# A minibinder interface on a Verrucomicrobiota CAP domain

A phenylalanine next to a proline-rich loop marks one end of this site on a CAP domain-containing protein from a Verrucomicrobiota bacterium. From there, a largely nonpolar surface runs across helices and strands, with charged residues at its rim. All structures and binding effects described here come from computation, and none has been measured experimentally.

Target sequence: MTFLERTRRNYAGSDRLMPGGIRLFTHEGVRAVDQAIRFLRRARPLPPLALSPGLCSAAADYCREQAGGAAGHHGCDGSDPGSRITGYGVVAQDWAENIAYGQRSARAIVMALIIDDGVRGRGHRRNIFNRNYNAVGAADGPHARYGTVCSIDFVSGCAEGRFVRAESKFANSF

Starting binder sequence: MRRLYNANGEIMTPEEREERRERLIRNLHRVINRLREDLEAEPTAEEREFDREDELDALFDALEAQ

The 66-residue binder lays its first helix along this surface, while its second helix lies near target residues Arg104 to Arg107. Each step introduces several binder mutations together and is compared with the reference, the best design up to that point. Mutated residues always belong to the binder, and the partners they contact belong to the target.

## The nonpolar face of the first helix

Step 1, Leu28→Ile + Arg34→Tyr + Ala58→Gln, is predicted to bind better than the starting design. Ile28 keeps target Ala106 but gives up Ile109, Gln58 keeps Arg104 but gives up Ser105, and position 34 has no steady partner before or after. Elsewhere, binder Met1 gains packing on target Pro142 and binder Glu37 on Pro48, while binder Asp51 loses its salt bridge to Arg107. These mixed changes do not clearly explain the gain. All three mutations enter the reference.

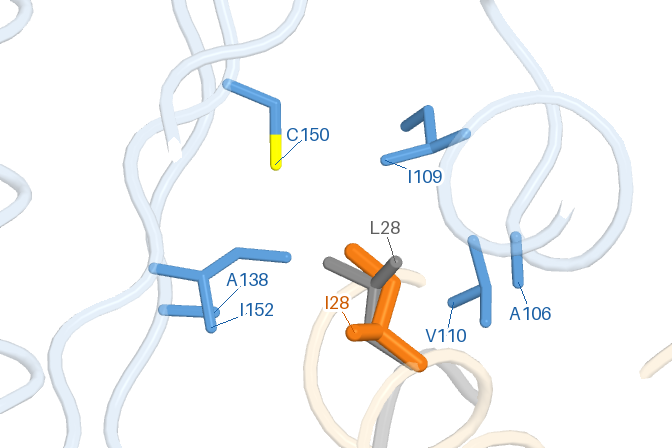
Leu28→Ile near target Ala106, Ile109 and Val110, with the old side chain in gray, the new one in orange and target residues in blue. Here and below, any dashes link polar atoms that lie close in one sampled model; the text goes by what most predictions agree on, which may be fewer bonds.

In step 2, Ile25→Val + Leu35→Val + Glu37→Gln is disfavored by the calculation. Val25 still reaches target Leu51 and Ala138 but no longer Ala139. Val35 retains Phe129 and trades Met111 for Ile114, and Gln37 packs on Pro48 as the glutamate does. The shorter valines may fill the nonpolar surface less well. The reference is unchanged.

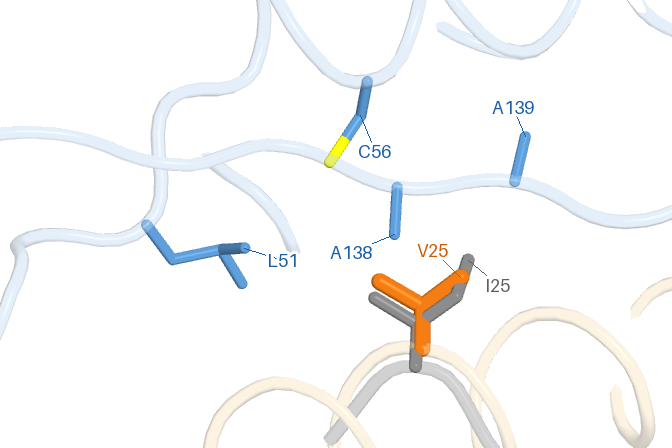
Ile25→Val beside target Leu51, Ala138 and Ala139.

Step 3 combines Arg2→Tyr + Ile25→Thr + Glu37→Asp and is predicted to bind far worse. Tyr2 replaces a like-charge approach to target Arg104 with packing on Arg104 and Gly147. Thr25 hydrogen-bonds to the Ala138 backbone but loses the isoleucine's packing, and Asp37 falls short of Pro48. The binder shifts, and its Glu47 loses a salt bridge to target Arg107. The new contacts apparently do not make up for these losses.

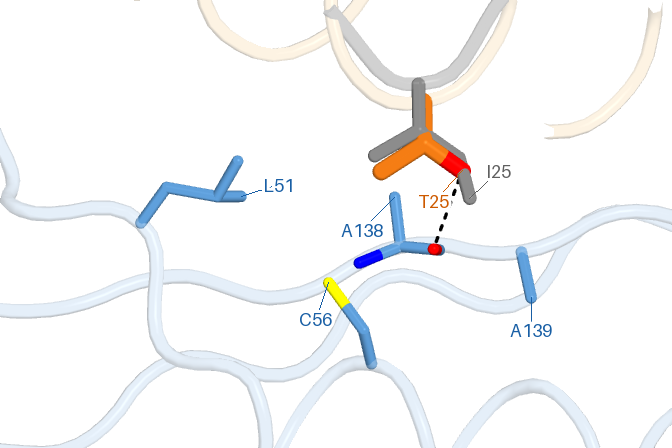
Ile25→Thr with target Leu51, Cys56, Ala138 and Ala139.

## The proline-rich loop and the strand edge

The calculation strongly disfavors step 4, Leu4→Asp + Arg36→Lys + Glu40→Ala, which yields no reliable model of the complex. In the reference, binder Leu4 and Glu40 only graze the target. Binder Arg36, however, lies against target Leu46, Leu49 and Phe129 and hydrogen-bonds to the backbones of Leu46, Pro47, Ile128 and Asn130. Lysine keeps the charge but lacks the broad guanidinium group that can serve several carbonyls at once, making it the likeliest cause.

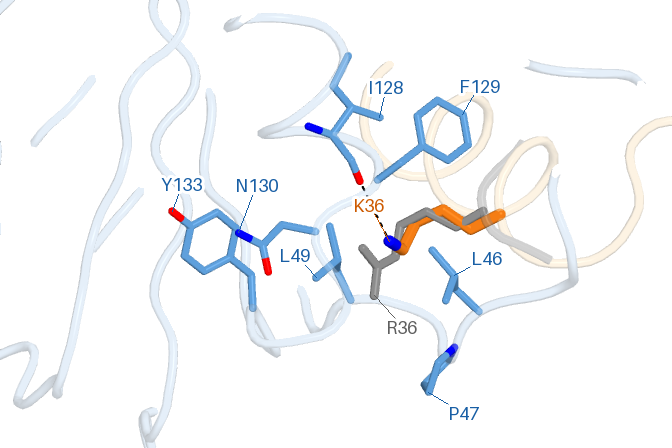
Arg36→Lys among target Leu46, Pro47, Leu49, Ile128, Phe129 and Asn130.

Arg17→Glu + Arg21→Lys + Glu37→His, step 5, is predicted to bind much worse. Position 17 has no steady partner in either form. Lys21 makes a salt bridge and a backbone hydrogen bond with target Asp140, which the arginine only brushes in this reference. His37 loses Pro48, and binder Asp38 loses target Pro45. Weaker packing along the proline-rich loop may outweigh the new charge pair.

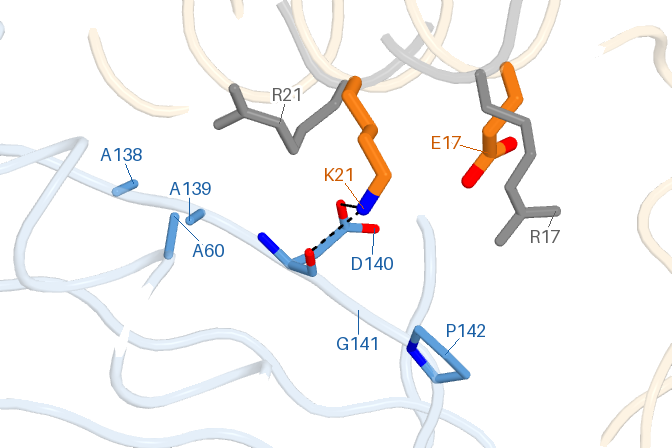
Arg21→Lys and Arg17→Glu, shown with target Ala139, Asp140 and Pro142.

For step 6, Arg21→Gln + Arg36→Lys + Glu42→Arg, predicted binding is far worse. Gln21 hydrogen-bonds to target Asp140, and Arg42 loses the glutamate's faint contact with Arg107. Lys36 still lies along the loop, but it leaves Phe129 and keeps its hydrogen bonding only to Asn130. The binder shifts, with its Ile32 coming off target Val110 and its Leu35 off Met111. Together with step 4, this suggests that positive charge alone is not enough at position 36.

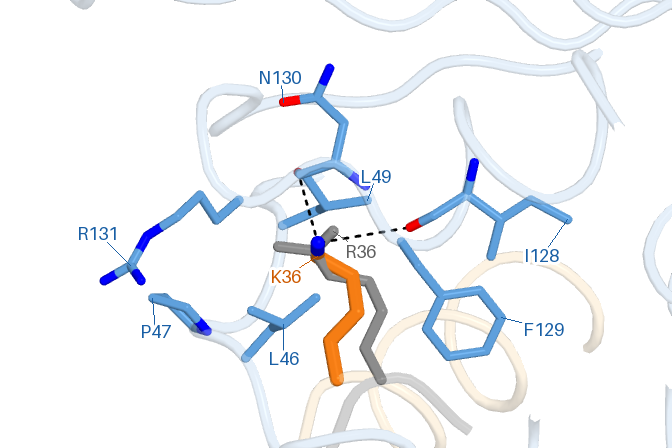
Arg36→Lys beside target Leu46, Pro47, Phe129 and Asn130.

## The rim around target Arg104 and Arg107

Step 7, Val31→Pro + Ala41→Ser + Asp54→Pro, is strongly disfavored by the calculation, and the binder cannot be placed with confidence. In the reference, Val31 packs on target Val110, Ala41 makes a backbone hydrogen bond to Arg107, and Asp54 forms a salt bridge with Arg104. Proline lacks the amide hydrogen needed within a helix, so placing one in each helix probably disturbs the fold as well as these contacts.

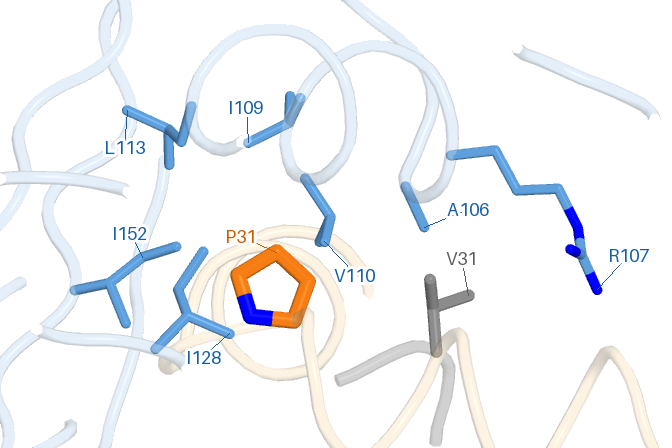
Val31→Pro, laid onto the reference pose, near target Ala106, Arg107 and Val110.

With Asn27→Leu + Asp51→Glu + Gln58→Asn, step 8 is predicted to bind worse. Leu27 skims target Ala106 much as the asparagine does, and the longer Glu51 gains packing on Ser105. The shorter Asn58 only just reaches Arg104, and binder Glu47 stops packing on Arg107. Looser contact with these arginines is a plausible cost.

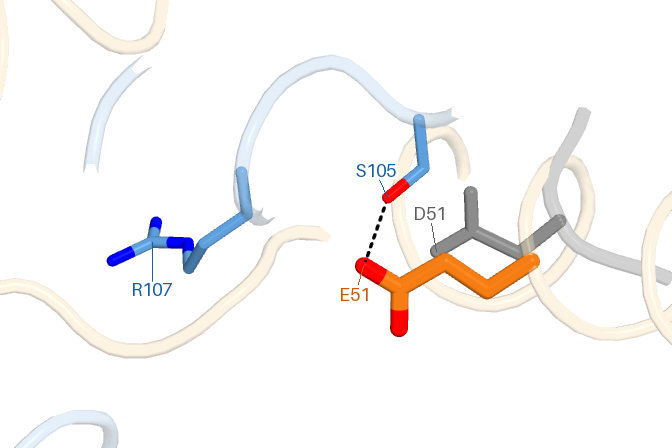
Asp51→Glu next to target Ser105 and Arg107.

The calculation disfavors Met1→Phe + Ala41→Met + Glu47→Asp in step 9. None of the new residues holds a steady contact. Position 1 loses target Ala67 and Pro142, position 41 its hydrogen bond to Arg107, and position 47 its packing and salt bridge with the same arginine. Aspartate keeps the charge but is probably too short. Binder Asp51 does pick up a salt bridge to Arg107, but binder Asp54 loses its own to Arg104.

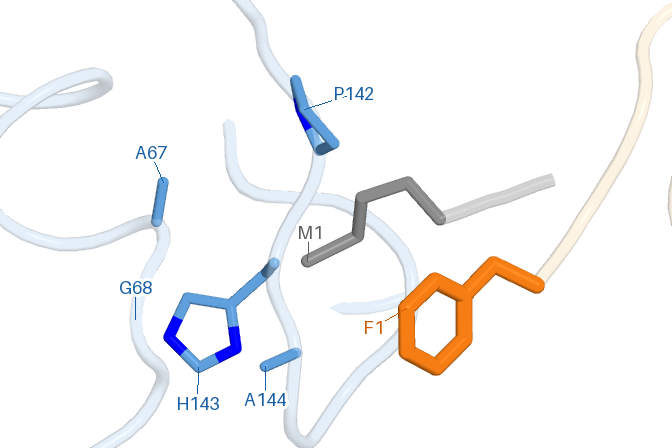
Met1→Phe with target Ala67, Pro142 and His143.

Step 10, Asn27→Leu + Glu40→Asp + Glu42→Gly, is favored by the calculation. Leu27 again only skims target Ala106. Asp40 forms a salt bridge with Arg107, where the glutamate merely grazes the target's Met1. Gly42 turns a faint contact with Arg107 into a backbone hydrogen bond, perhaps because glycine lets the loop bend more freely. The closer hold on this arginine plausibly explains the gain, even though binder Ile25 loses target Leu51. All three mutations are carried into the new reference.

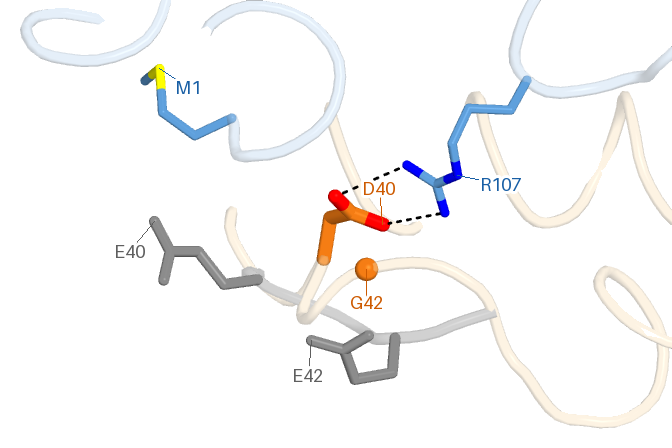
Glu40→Asp and Glu42→Gly with target Met1 and Arg107.

## The binder's N-terminus and the middle of the first helix

Against this reference, step 11, Arg2→Tyr + Ile25→Thr + Asp51→Asn, is predicted to bind far worse. Tyr2 moves from near target Arg104 to His143 and Ala144. Thr25 gains Leu51 and a hydrogen bond to the Ala138 backbone but stops packing on Ala138 and Ala139, while Asn51 loses a marginal contact with Ser105. The binder shifts, separating its Met1 from target Pro142, its Arg21 from its salt bridge with Asp140, and its Ile32 from Val110. The cost may be spread across the interface.

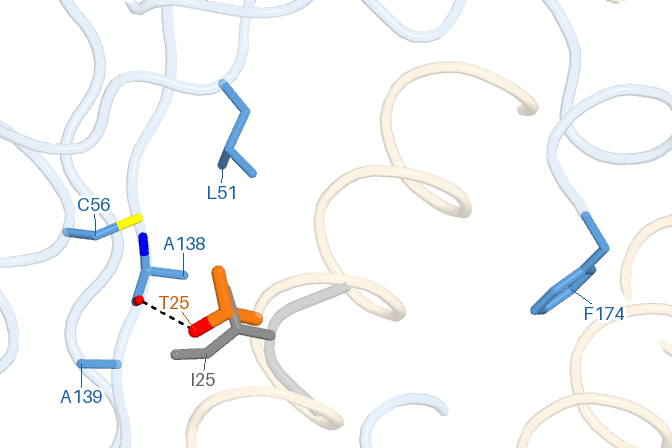
Ile25→Thr near target Leu51, Ala138, Ala139 and Phe174.

Step 12 introduces Arg2→Tyr + Val31→Leu + Glu37→Asp, which the calculation strongly disfavors. Leu31 keeps target Val110 and adds Arg107, whereas Asp37 again loses Pro48. Tyr2 leaves the vicinity of Arg104 and packs on Pro142, apparently displacing binder Met1. These modest changes do not readily explain so large a drop.

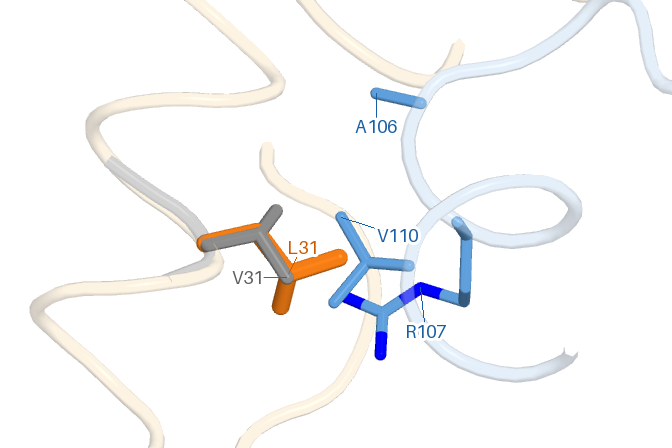
Val31→Leu beside target Ala106, Arg107 and Val110.

Predicted binding is worse in step 13, Ile25→Thr + Glu37→Asp + Glu53→Asp. Thr25 packs on target Leu51 and Ala138 and hydrogen-bonds to the latter, but misses Ala139. Asp37 loses Pro48, position 53 remains without a steady partner, and the salt bridge from binder Arg21 to Asp140 disappears. The penalty is milder than in step 3, which shares two of these mutations. That casts suspicion on Tyr2, although the references differ.

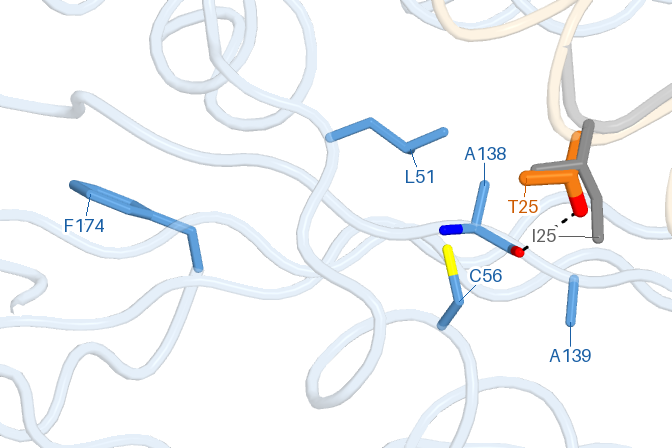
Ile25→Thr with target Leu51, Cys56, Ala138 and Ala139.

Arg2→Tyr + His29→Val + Asp51→Asn is predicted in step 14 to bind much worse. His29 hydrogen-bonds to the backbone of target Leu49 and packs on Leu51, whereas Val29 does neither and meets Val136 instead. Asn51 grazes Ser105 as the aspartate does, and Tyr2 again takes Pro142 from binder Met1. Every variant carrying Tyr2 is strongly disfavored, but here the lost hydrogen bond may also contribute.

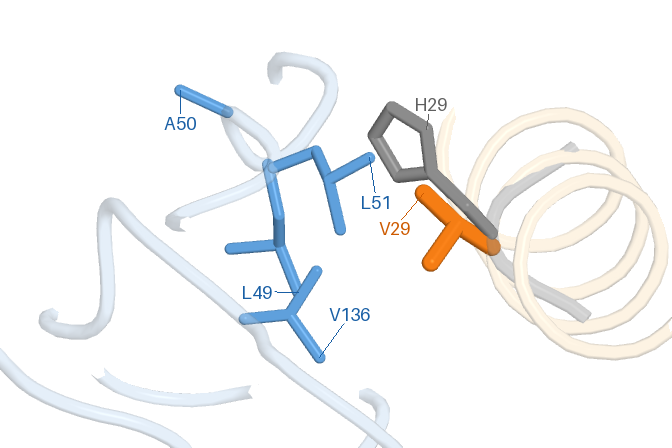
His29→Val among target Leu49, Ala50, Leu51 and Val136.

Step 15, Glu22→Arg + His29→Phe + Leu35→Ala, is disfavored by the calculation. Position 22 has no steady partner either way. Phe29 packs on target Ala50, Leu51 and Val136 but, like valine, cannot supply the hydrogen bond to Leu49. Ala35 keeps Phe129 and loses Met111, as Val35 does in step 2, and binder Arg21 loses its salt bridge to Asp140. The extra aromatic packing seems insufficient to compensate.

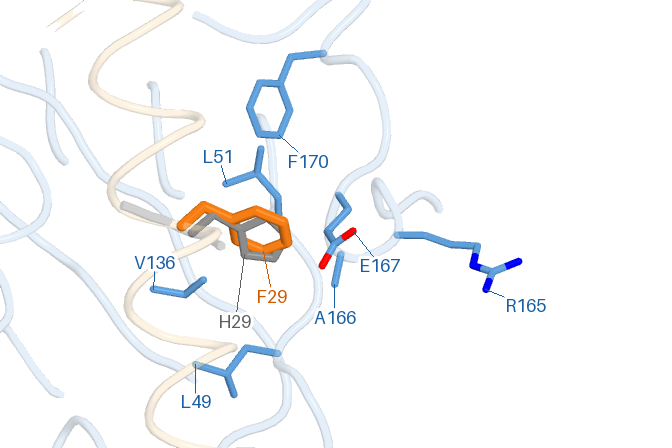
His29→Phe against target Leu49, Leu51 and Val136.

## The flanks of the site

In step 16, Arg20→Ser + Glu37→Tyr + Glu47→Arg is predicted to bind far worse. Ser20 removes a like-charge approach to target Arg104, but Tyr37 loses Pro48 and only brushes Leu46. Arg47 breaks the salt bridge with Arg107 and would be expected to repel it. The binder shifts and gives up its contacts from Met1 to target Pro142 and from Arg21 to Asp140. The charge reversal is a likely contributor.

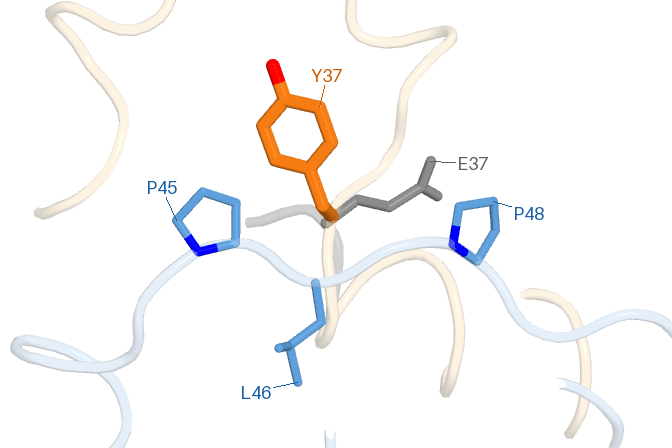
Glu37→Tyr beside target Pro45, Leu46 and Pro48.

The calculation strongly disfavors step 17, Glu18→Gly + Leu24→Ile + Glu47→Asp, and finds no dependable arrangement of the two chains. In the reference, Glu18 grazes target Phe174, Leu24 packs on Ser105, Ala106 and Asp140, and Glu47 pairs with Arg107. Glycine may loosen the helix, β-branched isoleucine may fit less well than leucine, and aspartate may fall short as in step 9. Their effects cannot be separated.

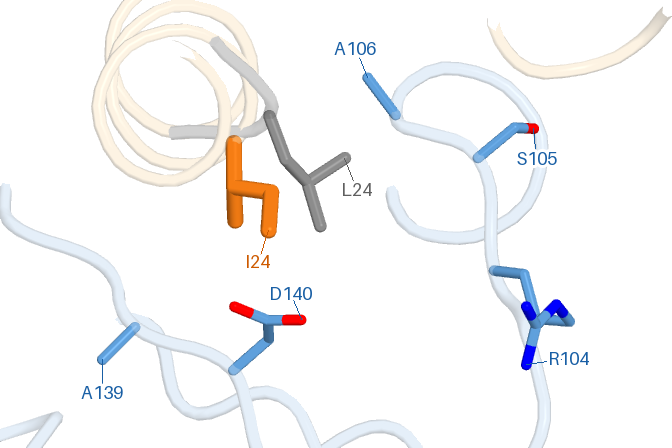
Leu24→Ile, laid onto the reference pose, with target Ser105, Ala106 and Asp140.

## The complete interface

The best design is that of step 10, carrying Asn27→Leu + Leu28→Ile + Arg34→Tyr + Glu40→Asp + Glu42→Gly + Ala58→Gln. It is predicted to bind far better than the starting design, and its interface is modelled with confidence.

Final binder sequence: MRRLYNANGEIMTPEEREERRERLIRLIHRVINYLREDLDAGPTAEEREFDREDELDQLFDALEAQ

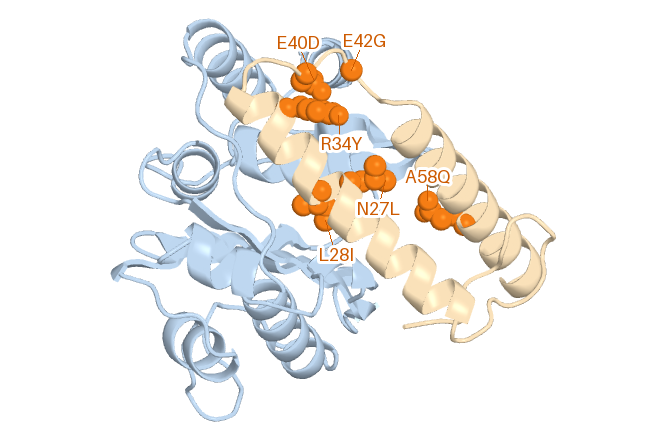
The final complex, with the target in pale blue, the binder in pale orange and the side chains that differ from the start as orange spheres.

No mutation is tested alone, so the preferences of individual positions are inferred. The predictions favor an aliphatic face on the binder's first helix: Leu24 and Ile28 on target Ala106, Ile25 on Ala138 and Ala139, Val31 and Ile32 on Val110, and Leu35 on Met111 and Phe129. Along the proline-rich loop, they favor binder side chains that hydrogen-bond to the target backbone, namely His29, Asn33 and above all Arg36, with Glu37 resting on target Pro48.

At the rim, the predictions favor complementary charge. Binder Asp40 and Glu47, helped by the Gly42 backbone, engage target Arg107. Binder Asp54 and Asp57 pair with Arg104, and binder Arg21 pairs with Asp140.

The calculation disfavors designs with smaller side chains at binder positions 25 or 35, nonpolar ones at 29, lysine at 36, a replacement for Glu37, a shorter or positive residue at 47, tyrosine at 2, or prolines within the helices.